The starting design was a 94-residue minibinder of helices and strands that had no reliably modelled position on its target, a transposase IS30-like HTH domain-containing protein from Edwardsiella. All structures and changes in binding here were computed rather than measured.

Target sequence: MKRLWTKQEERQLEQGIADGQSLKAIAGQLGRTYASVSQKTYVMGLPRRAFYIDQWDINMAHALRAEGLTHPAIAEKLELERRTVDYIIYHKKPDSCHAAV

Starting binder: MTDDEAFDLVAAAMAEFAARHGLSSRSLIMVPDEPLFRFHALDPDGRQVFALVVEPDDGRFPLHGFSADGDENPDLLTDDQLEFAEERKAELAR

In silico complex, binder last:
Amino acid sequence: MKRLWTKQEERQLEQGIADGQSLKAIAGQLGRTYASVSQKTYVMGLPRRAFYIDQWDINMAHALRAEGLTHPAIAEKLELERRTVDYIIYHKKPDSCHAAV
Amino acid sequence: MTDDEAFDLVAAAMAEFAARHGLSSRSLIMVPDEPLFRFHALDPDGRQVFALVVEPDDGRFPLHGFSADGDENPDLLTDDQLEFAEERKAELAR
């Protein structure tokens, strides 16, 4: 069972991010799970190396690619970073919205 | 169970759970190298009330529940939130 985050831990998280440490490295320093540190970073609104995508982003990027748009054009249209579009196109499948059951 | 199936299952469940409690939901995949699935229940101001995080790992889906402040302490979750989290954990383990 994880204890509550202290102000000292929150400051250490902020400093670690400012120093360019990975969330896994910070998690090891704090004795917390990667999931816990990731979640705390999100709720504190701290800068993050990672990007968030949802299923709508995945489906739309693939649909636009199928229409022939380039990755930069898709990124601009969906207001995503180019690297996020690259990740979606090369590593994620669209939702199977056309498949029965 | 595939990663996409696990994401869709929990995302749909969180949307229903959030709606029952007068909340909205947002379900996200965090990329890059160490992906996480994040499922938020949000108040009208867009602040997290409750979240689940899933760490996909070679067909397994460890699940963590988090309070509004991002604490994984079950004492900070309501009974309904704890029950919901345990149900999702059991579904992902099948």
């Amino acid at each position: 069972m994880k204890r509550l985050w202290t102000k000292q831990e929150e400051r250490q998280l902020e400093q670690g991010i400012a120093d360019g440490q990975s969330l896994k490295a910070i998690a090891g320093q704090l004795g917390r799970t990667y999931a816990s540190v990731s979640q705390k970073t999100y709720v504190m609104g701290l800068p993050r190396r990672a990007f968030y995508i949802d299923q709508w982003d995945i489906n739309m990027a693939h649909a636009l690619r199928a229409e022939g748009l380039t990755h930069p054009a898709i990124a601009e249209k969906l207001e995503l970073e180019r690297r996020t579009v690259d990740y979606i196109i090369y590593h994620k499948k669209p939702d199977s919205c056309h498949a029965a059951v | 169970m595939t990663d996409d199936e696990a994401f869709d299952l929990v995302a749909a469940a969180m949307a229903e759970f959030a709606a029952r409690h007068g909340l909205s939901s947002r379900s996200l995949i965090m990329v890059p190298d160490e992906p996480l699935f994040r499922f938020h229940a949000l108040d009208p101001d867009g602040r997290q009330v409750f979240a689940l995080v899933v760490e996909p790992d070679d067909g397994r889906f460890p699940l963590h529940g988090f309070s509004a402040d991002g604490d994984e302490n079950p004492d900070l979750l309501t009974d309904d939130q704890l029950e919901f989290a345990e149900e999702r954990k059991a579904e992902l383990a099948r």

The first design made the swap M30Y in the binder's first strand, and the predicted outcome against the start was a loss. Neither the flexible methionine nor the bulkier tyrosine gave a dependable pose, so contacts could not explain it.

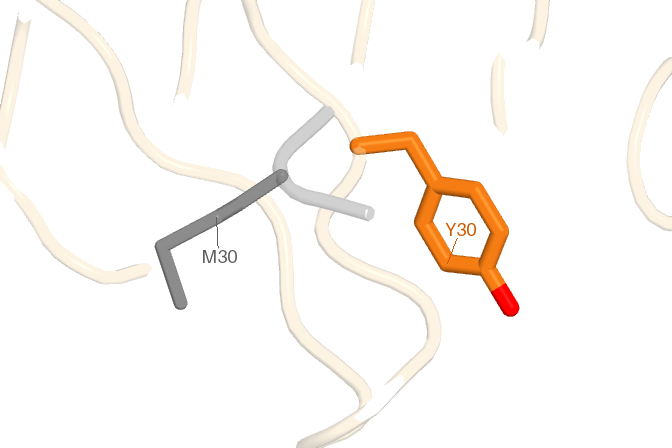
M30Y, with the old binder laid onto the new pose, the old side chain gray and the new one orange; target residues, blue in close-ups, are too distant to appear. These views use one predicted model apiece and draw its polar contacts as dashes; the description keeps to bonds found in a majority of the models.

The predicted effect of L28Y, on the same strand, was neutral. An aromatic ring in place of leucine left the binder's position uncertain, and the start was kept.

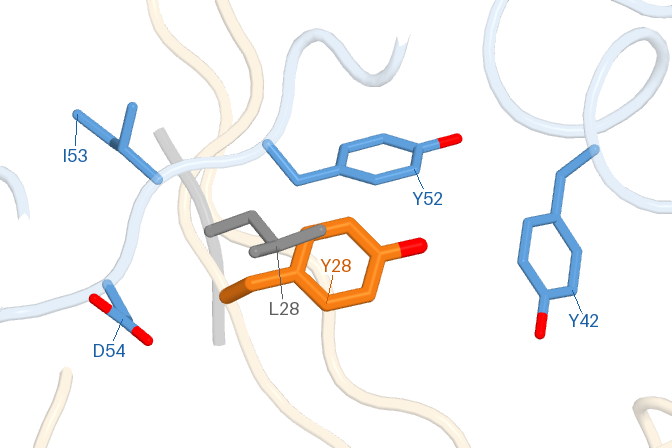
L28Y with target residues Y42, Y52, I53 and D54.

The design with R38E and V53A was predicted to perform worse than the start. It reversed a charge on the second strand and trimmed a hydrophobic side chain on the third, with no trustworthy interface to show which mattered.

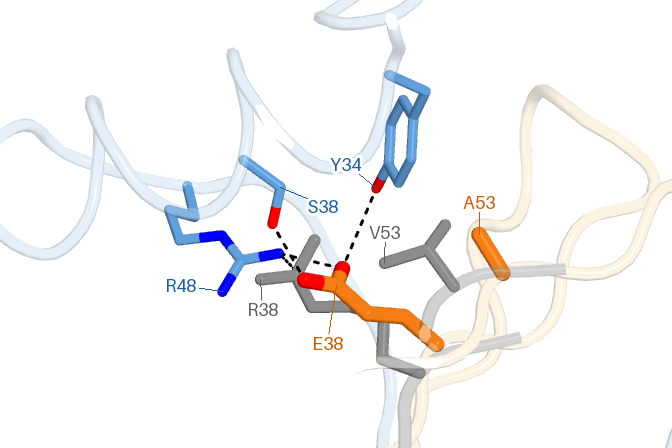
R38E and V53A with target Y34, S38 and R48, the old binder laid onto the new pose.

Modelling placed A51G, in the third strand, below the start. Glycine tends to destabilize strands, a possible cause, though there were no reliable contacts to examine.

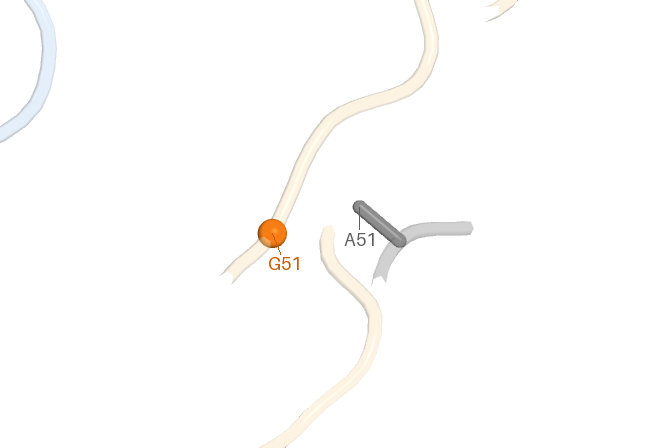
A51G, with the old binder laid onto the new pose and no target residue near enough to draw.

The binder with E55Q and E72N was expected to roughly match the start. Replacing two loop acids with neutral amides did not settle it on the target, and neither swap was kept.

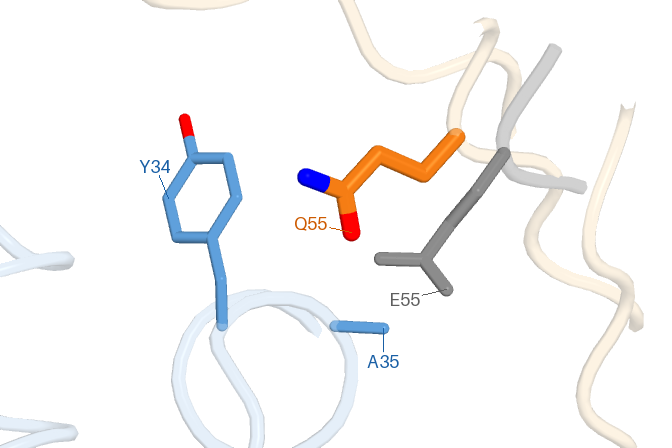
E55Q with target Y34 and A35.

For M30Y together with R38H, the predicted change in binding from the start was a decrease. The pose remained unresolved. Since M30Y had already lost ground alone, this said little about the histidine.

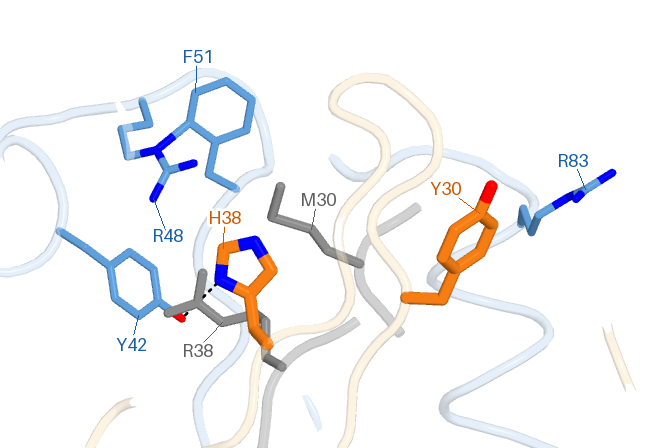
R38H and M30Y with target Y42, R48, F51 and R83, the old binder laid onto the new pose.

The computed outcome for the loop swaps P32E and E34G was a large gain over the start. The binder now took a definite position. Its E32 lay against target S22 and F51 and made a backbone hydrogen bond to target R83, while its G34 grazed target Y34. Losing a rigid proline and gaining a flexible glycine may have let the loop fit this surface, although neither swap was tested alone. Both were carried forward in the best design so far.

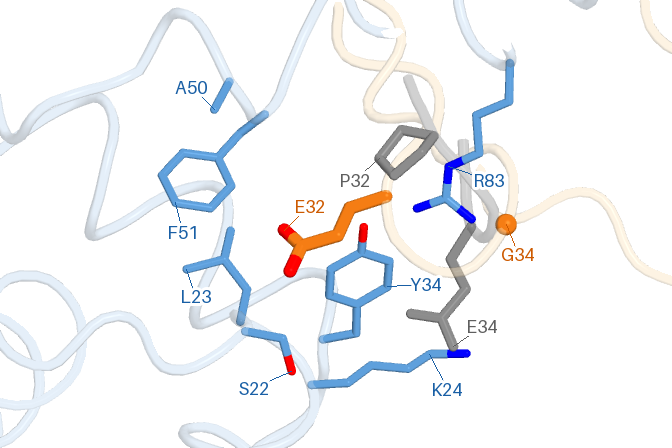
P32E and E34G with target S22, L23, K24, Y34, F51 and R83.

The predicted effect of adding D4E and I29A was strongly negative. In the binder's first helix, D4 had formed a salt bridge with target K92. On its first strand, I29 had paired backbone to backbone with target I53 and nestled against target I53, Y87 and K92. The variant had no clear placement. Alanine probably left that largely hydrophobic patch underfilled, but the longer acid may also have contributed.

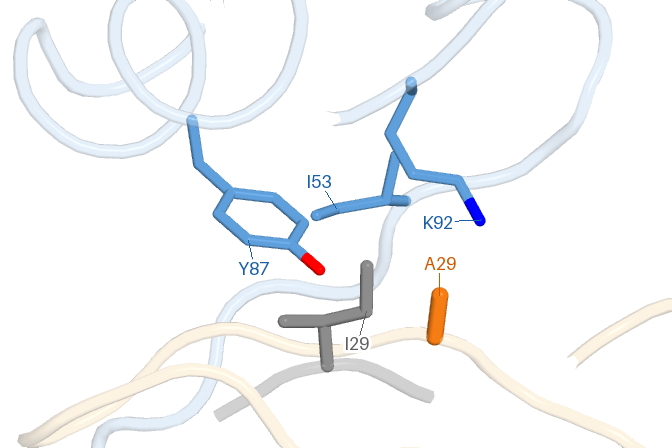
I29A with target I53, Y87 and K92.

The design with R26M and G34L was predicted to perform far worse than the best design so far. Methionine could not keep the salt bridge from binder R26 to target D54, and leucine added bulk where the glycine had skimmed target Y34. The defined pose disappeared, perhaps through the lost charge, a more constrained loop or both.

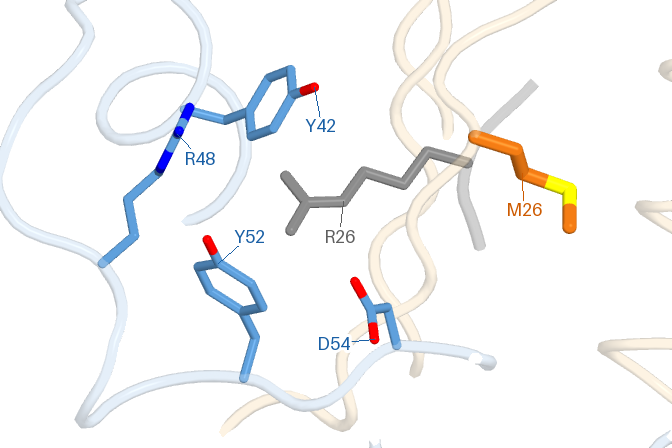
R26M with target Y42, R48, Y52 and D54, the variant laid onto the earlier design's pose.

Modelling placed R38H, this time as a single swap, above the best design so far. The arginine had hydrogen-bonded to the backbone and side chain of target S38 and leaned on target Y42. Histidine hydrogen-bonded to target S38 and Q39 and sat snugly against both, suggesting that a compact polar ring suited this helix face better than a long cation. Elsewhere, binder H64 gained contact with target A35, and binder Q48 lost its packing against target V43. R38H was kept.

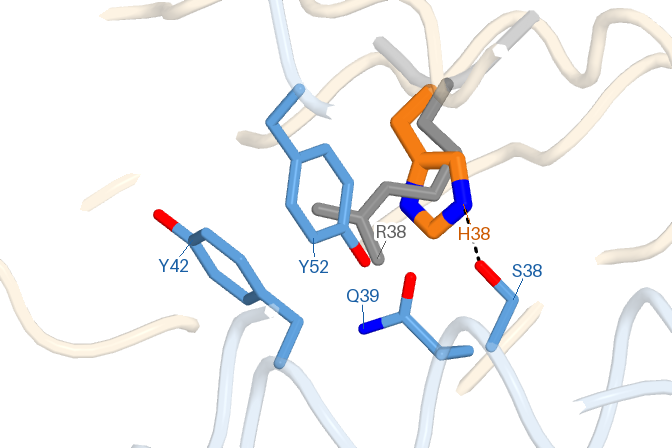
R38H with target S38, Q39, Y42 and Y52.

The binder with H40I and Q48Y was expected to fall far short of the best design so far. Its second-strand H40 had rested on target Y42, and its loop residue Q48 had hydrogen-bonded to target Q39. With a branched aliphatic residue and a large aromatic in their places, it could no longer be positioned reliably. Either might have disturbed the fit along this target helix.

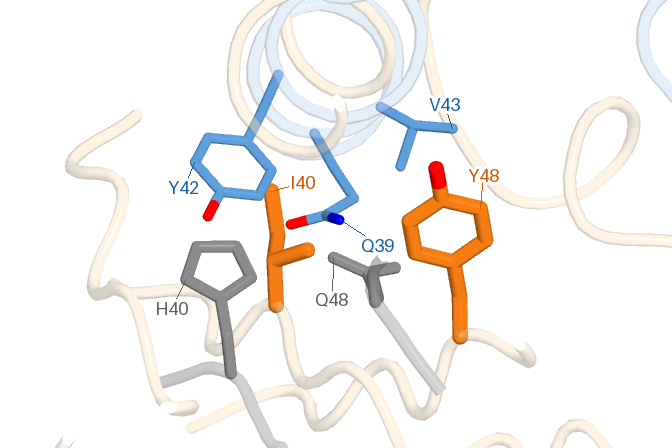
Q48Y and H40I with target Q39, Y42 and V43, the variant laid onto the earlier design's pose.

For M30S with Q48P, predicted binding was essentially unchanged. Binder M30 had touched target F51 and Y52, whereas the smaller serine reached only Y52, and binder V31 lost its contact with target I53. Proline gave up the glutamine's hydrogen bond to target Q39 but settled against target Y42. The new packing may have offset the losses. Neither swap was retained.

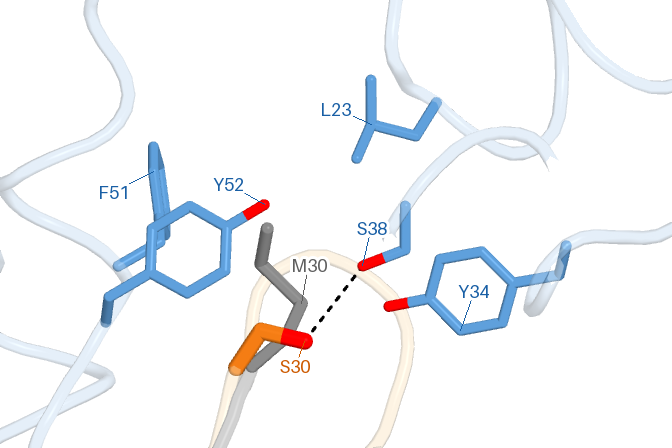
M30S with target L23, Y34, S38, F51 and Y52.

The predicted outcome for F66L and A68K, relative to the best design so far, was a loss. On the binder's fourth strand, F66 had covered target A35, S36 and Q39, while leucine met only Q39. Binder loop position 68 just brushed target V43 as either residue. New contacts from binder H64 and E72 to target T33, and from the binder's G70 backbone to target W5, did not compensate. Losing the broad ring seemed the likelier cause, though the added charge could not be excluded.

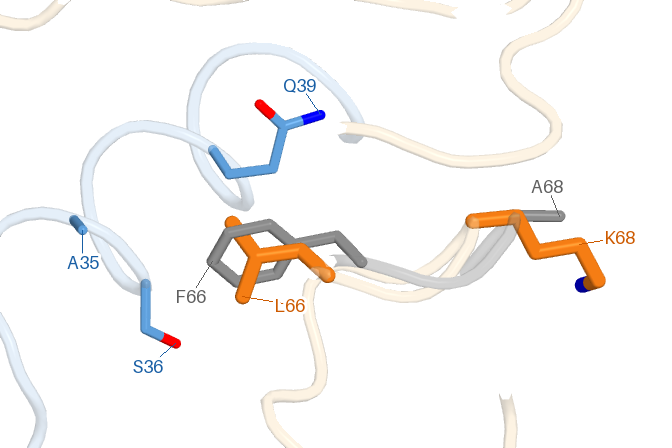
F66L and A68K with target A35, S36 and Q39.

The computed effect of D4P was neutral, and it was not kept. The salt bridge to target K92 gave way to glancing contact with target H91 and K92. That charge pair therefore appeared dispensable, and proline is often tolerated near the start of a helix.

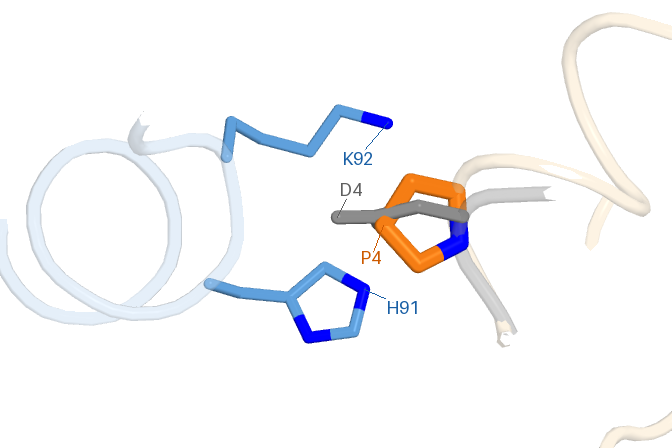
D4P with target H91 and K92.

The L36F design was predicted to perform far worse than the best design so far. Both side chains lay against target Y34 from the binder's second strand, but the adjoining loop lost backbone hydrogen bonds, from binder D33 to target K24 and Y34 and from binder G34 to target Y34. The larger ring plausibly crowded the loop out of place, outweighing a new hydrogen bond from binder E55 to the backbone of target A35.

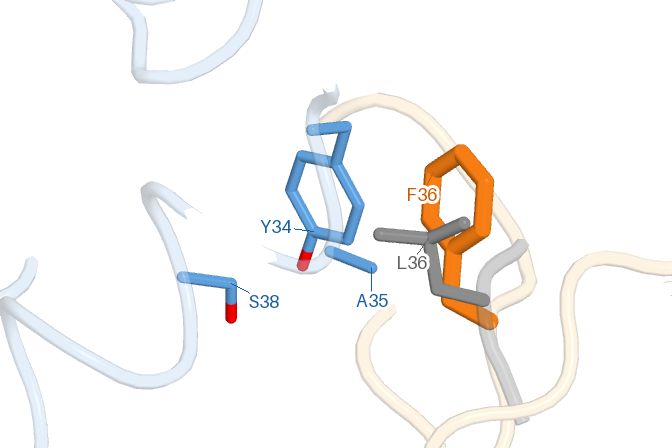
L36F with target Y34, A35 and S38.

Modelling placed Q48I with E86R above the best design so far. Isoleucine exchanged the glutamine's hydrogen bond to target Q39 for nonpolar contact with target Y42. Binder R26 also gained a hydrogen bond to that tyrosine, and binder H38 came against target Y52. Position 86, in the binder's second helix, made no lasting target contact before or after. This pointed toward the isoleucine, although the charge reversal could have acted indirectly. Both swaps were kept.

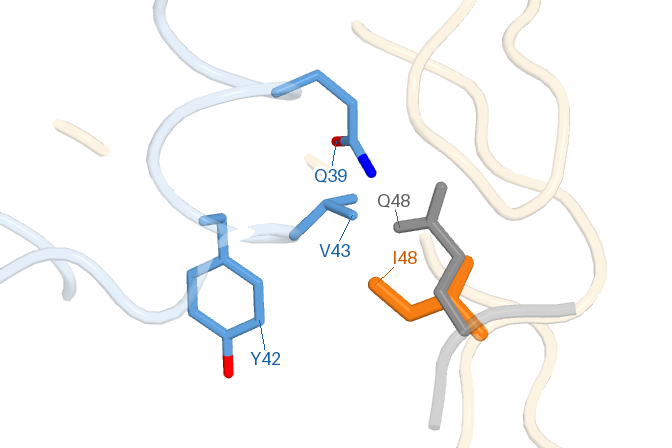
Q48I with target Q39, Y42 and V43.

That design was the best overall, carrying P32E, E34G, R38H, Q48I and E86R. It had a confidently modelled interface and was predicted to bind far better than the start.

Final binder: MTDDEAFDLVAAAMAEFAARHGLSSRSLIMVEDGPLFHFHALDPDGRIVFALVVEPDDGRFPLHGFSADGDENPDLLTDDQLEFARERKAELAR

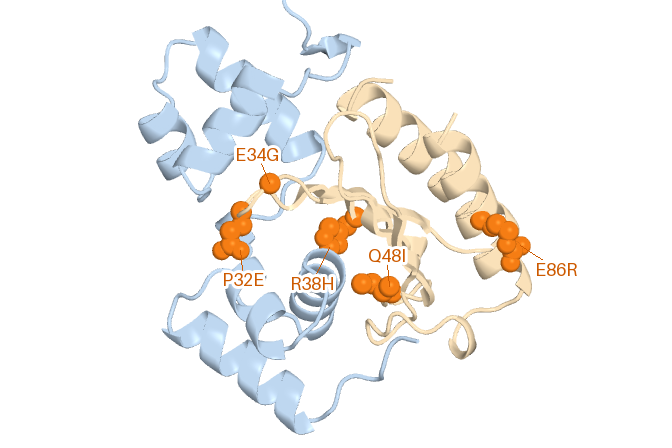
The whole final complex, with the target pale blue, the binder pale orange and side chains that differ from the start as orange spheres.

The predictions favored a binder whose I29 and V31 paired with the backbone of target I53 and F51, laying branched hydrophobic side chains against target I53 and Y87. In the following loop they favored E32 and G34 together. The acid ended up in salt bridges with target R48 and R83, while the loop backbone hydrogen-bonded to target K24 and Y34, with a modestly sized leucine nearby at binder position 36. Along the target helix, the preferred design offered a compact polar H38 to target S38 and Q39, an aromatic F66 to target A35, S36 and Q39, and R26, H40 and a nonpolar I48 to target Y42.

The predictions argued against phenylalanine at binder position 36 and, in the unsettled starting design, tyrosine at 30 or glycine at 51. Paired swaps gave less certain warnings against shrinking binder I29 or F66, enlarging G34, removing the charge of R26, or combining isoleucine at 40 with tyrosine at 48.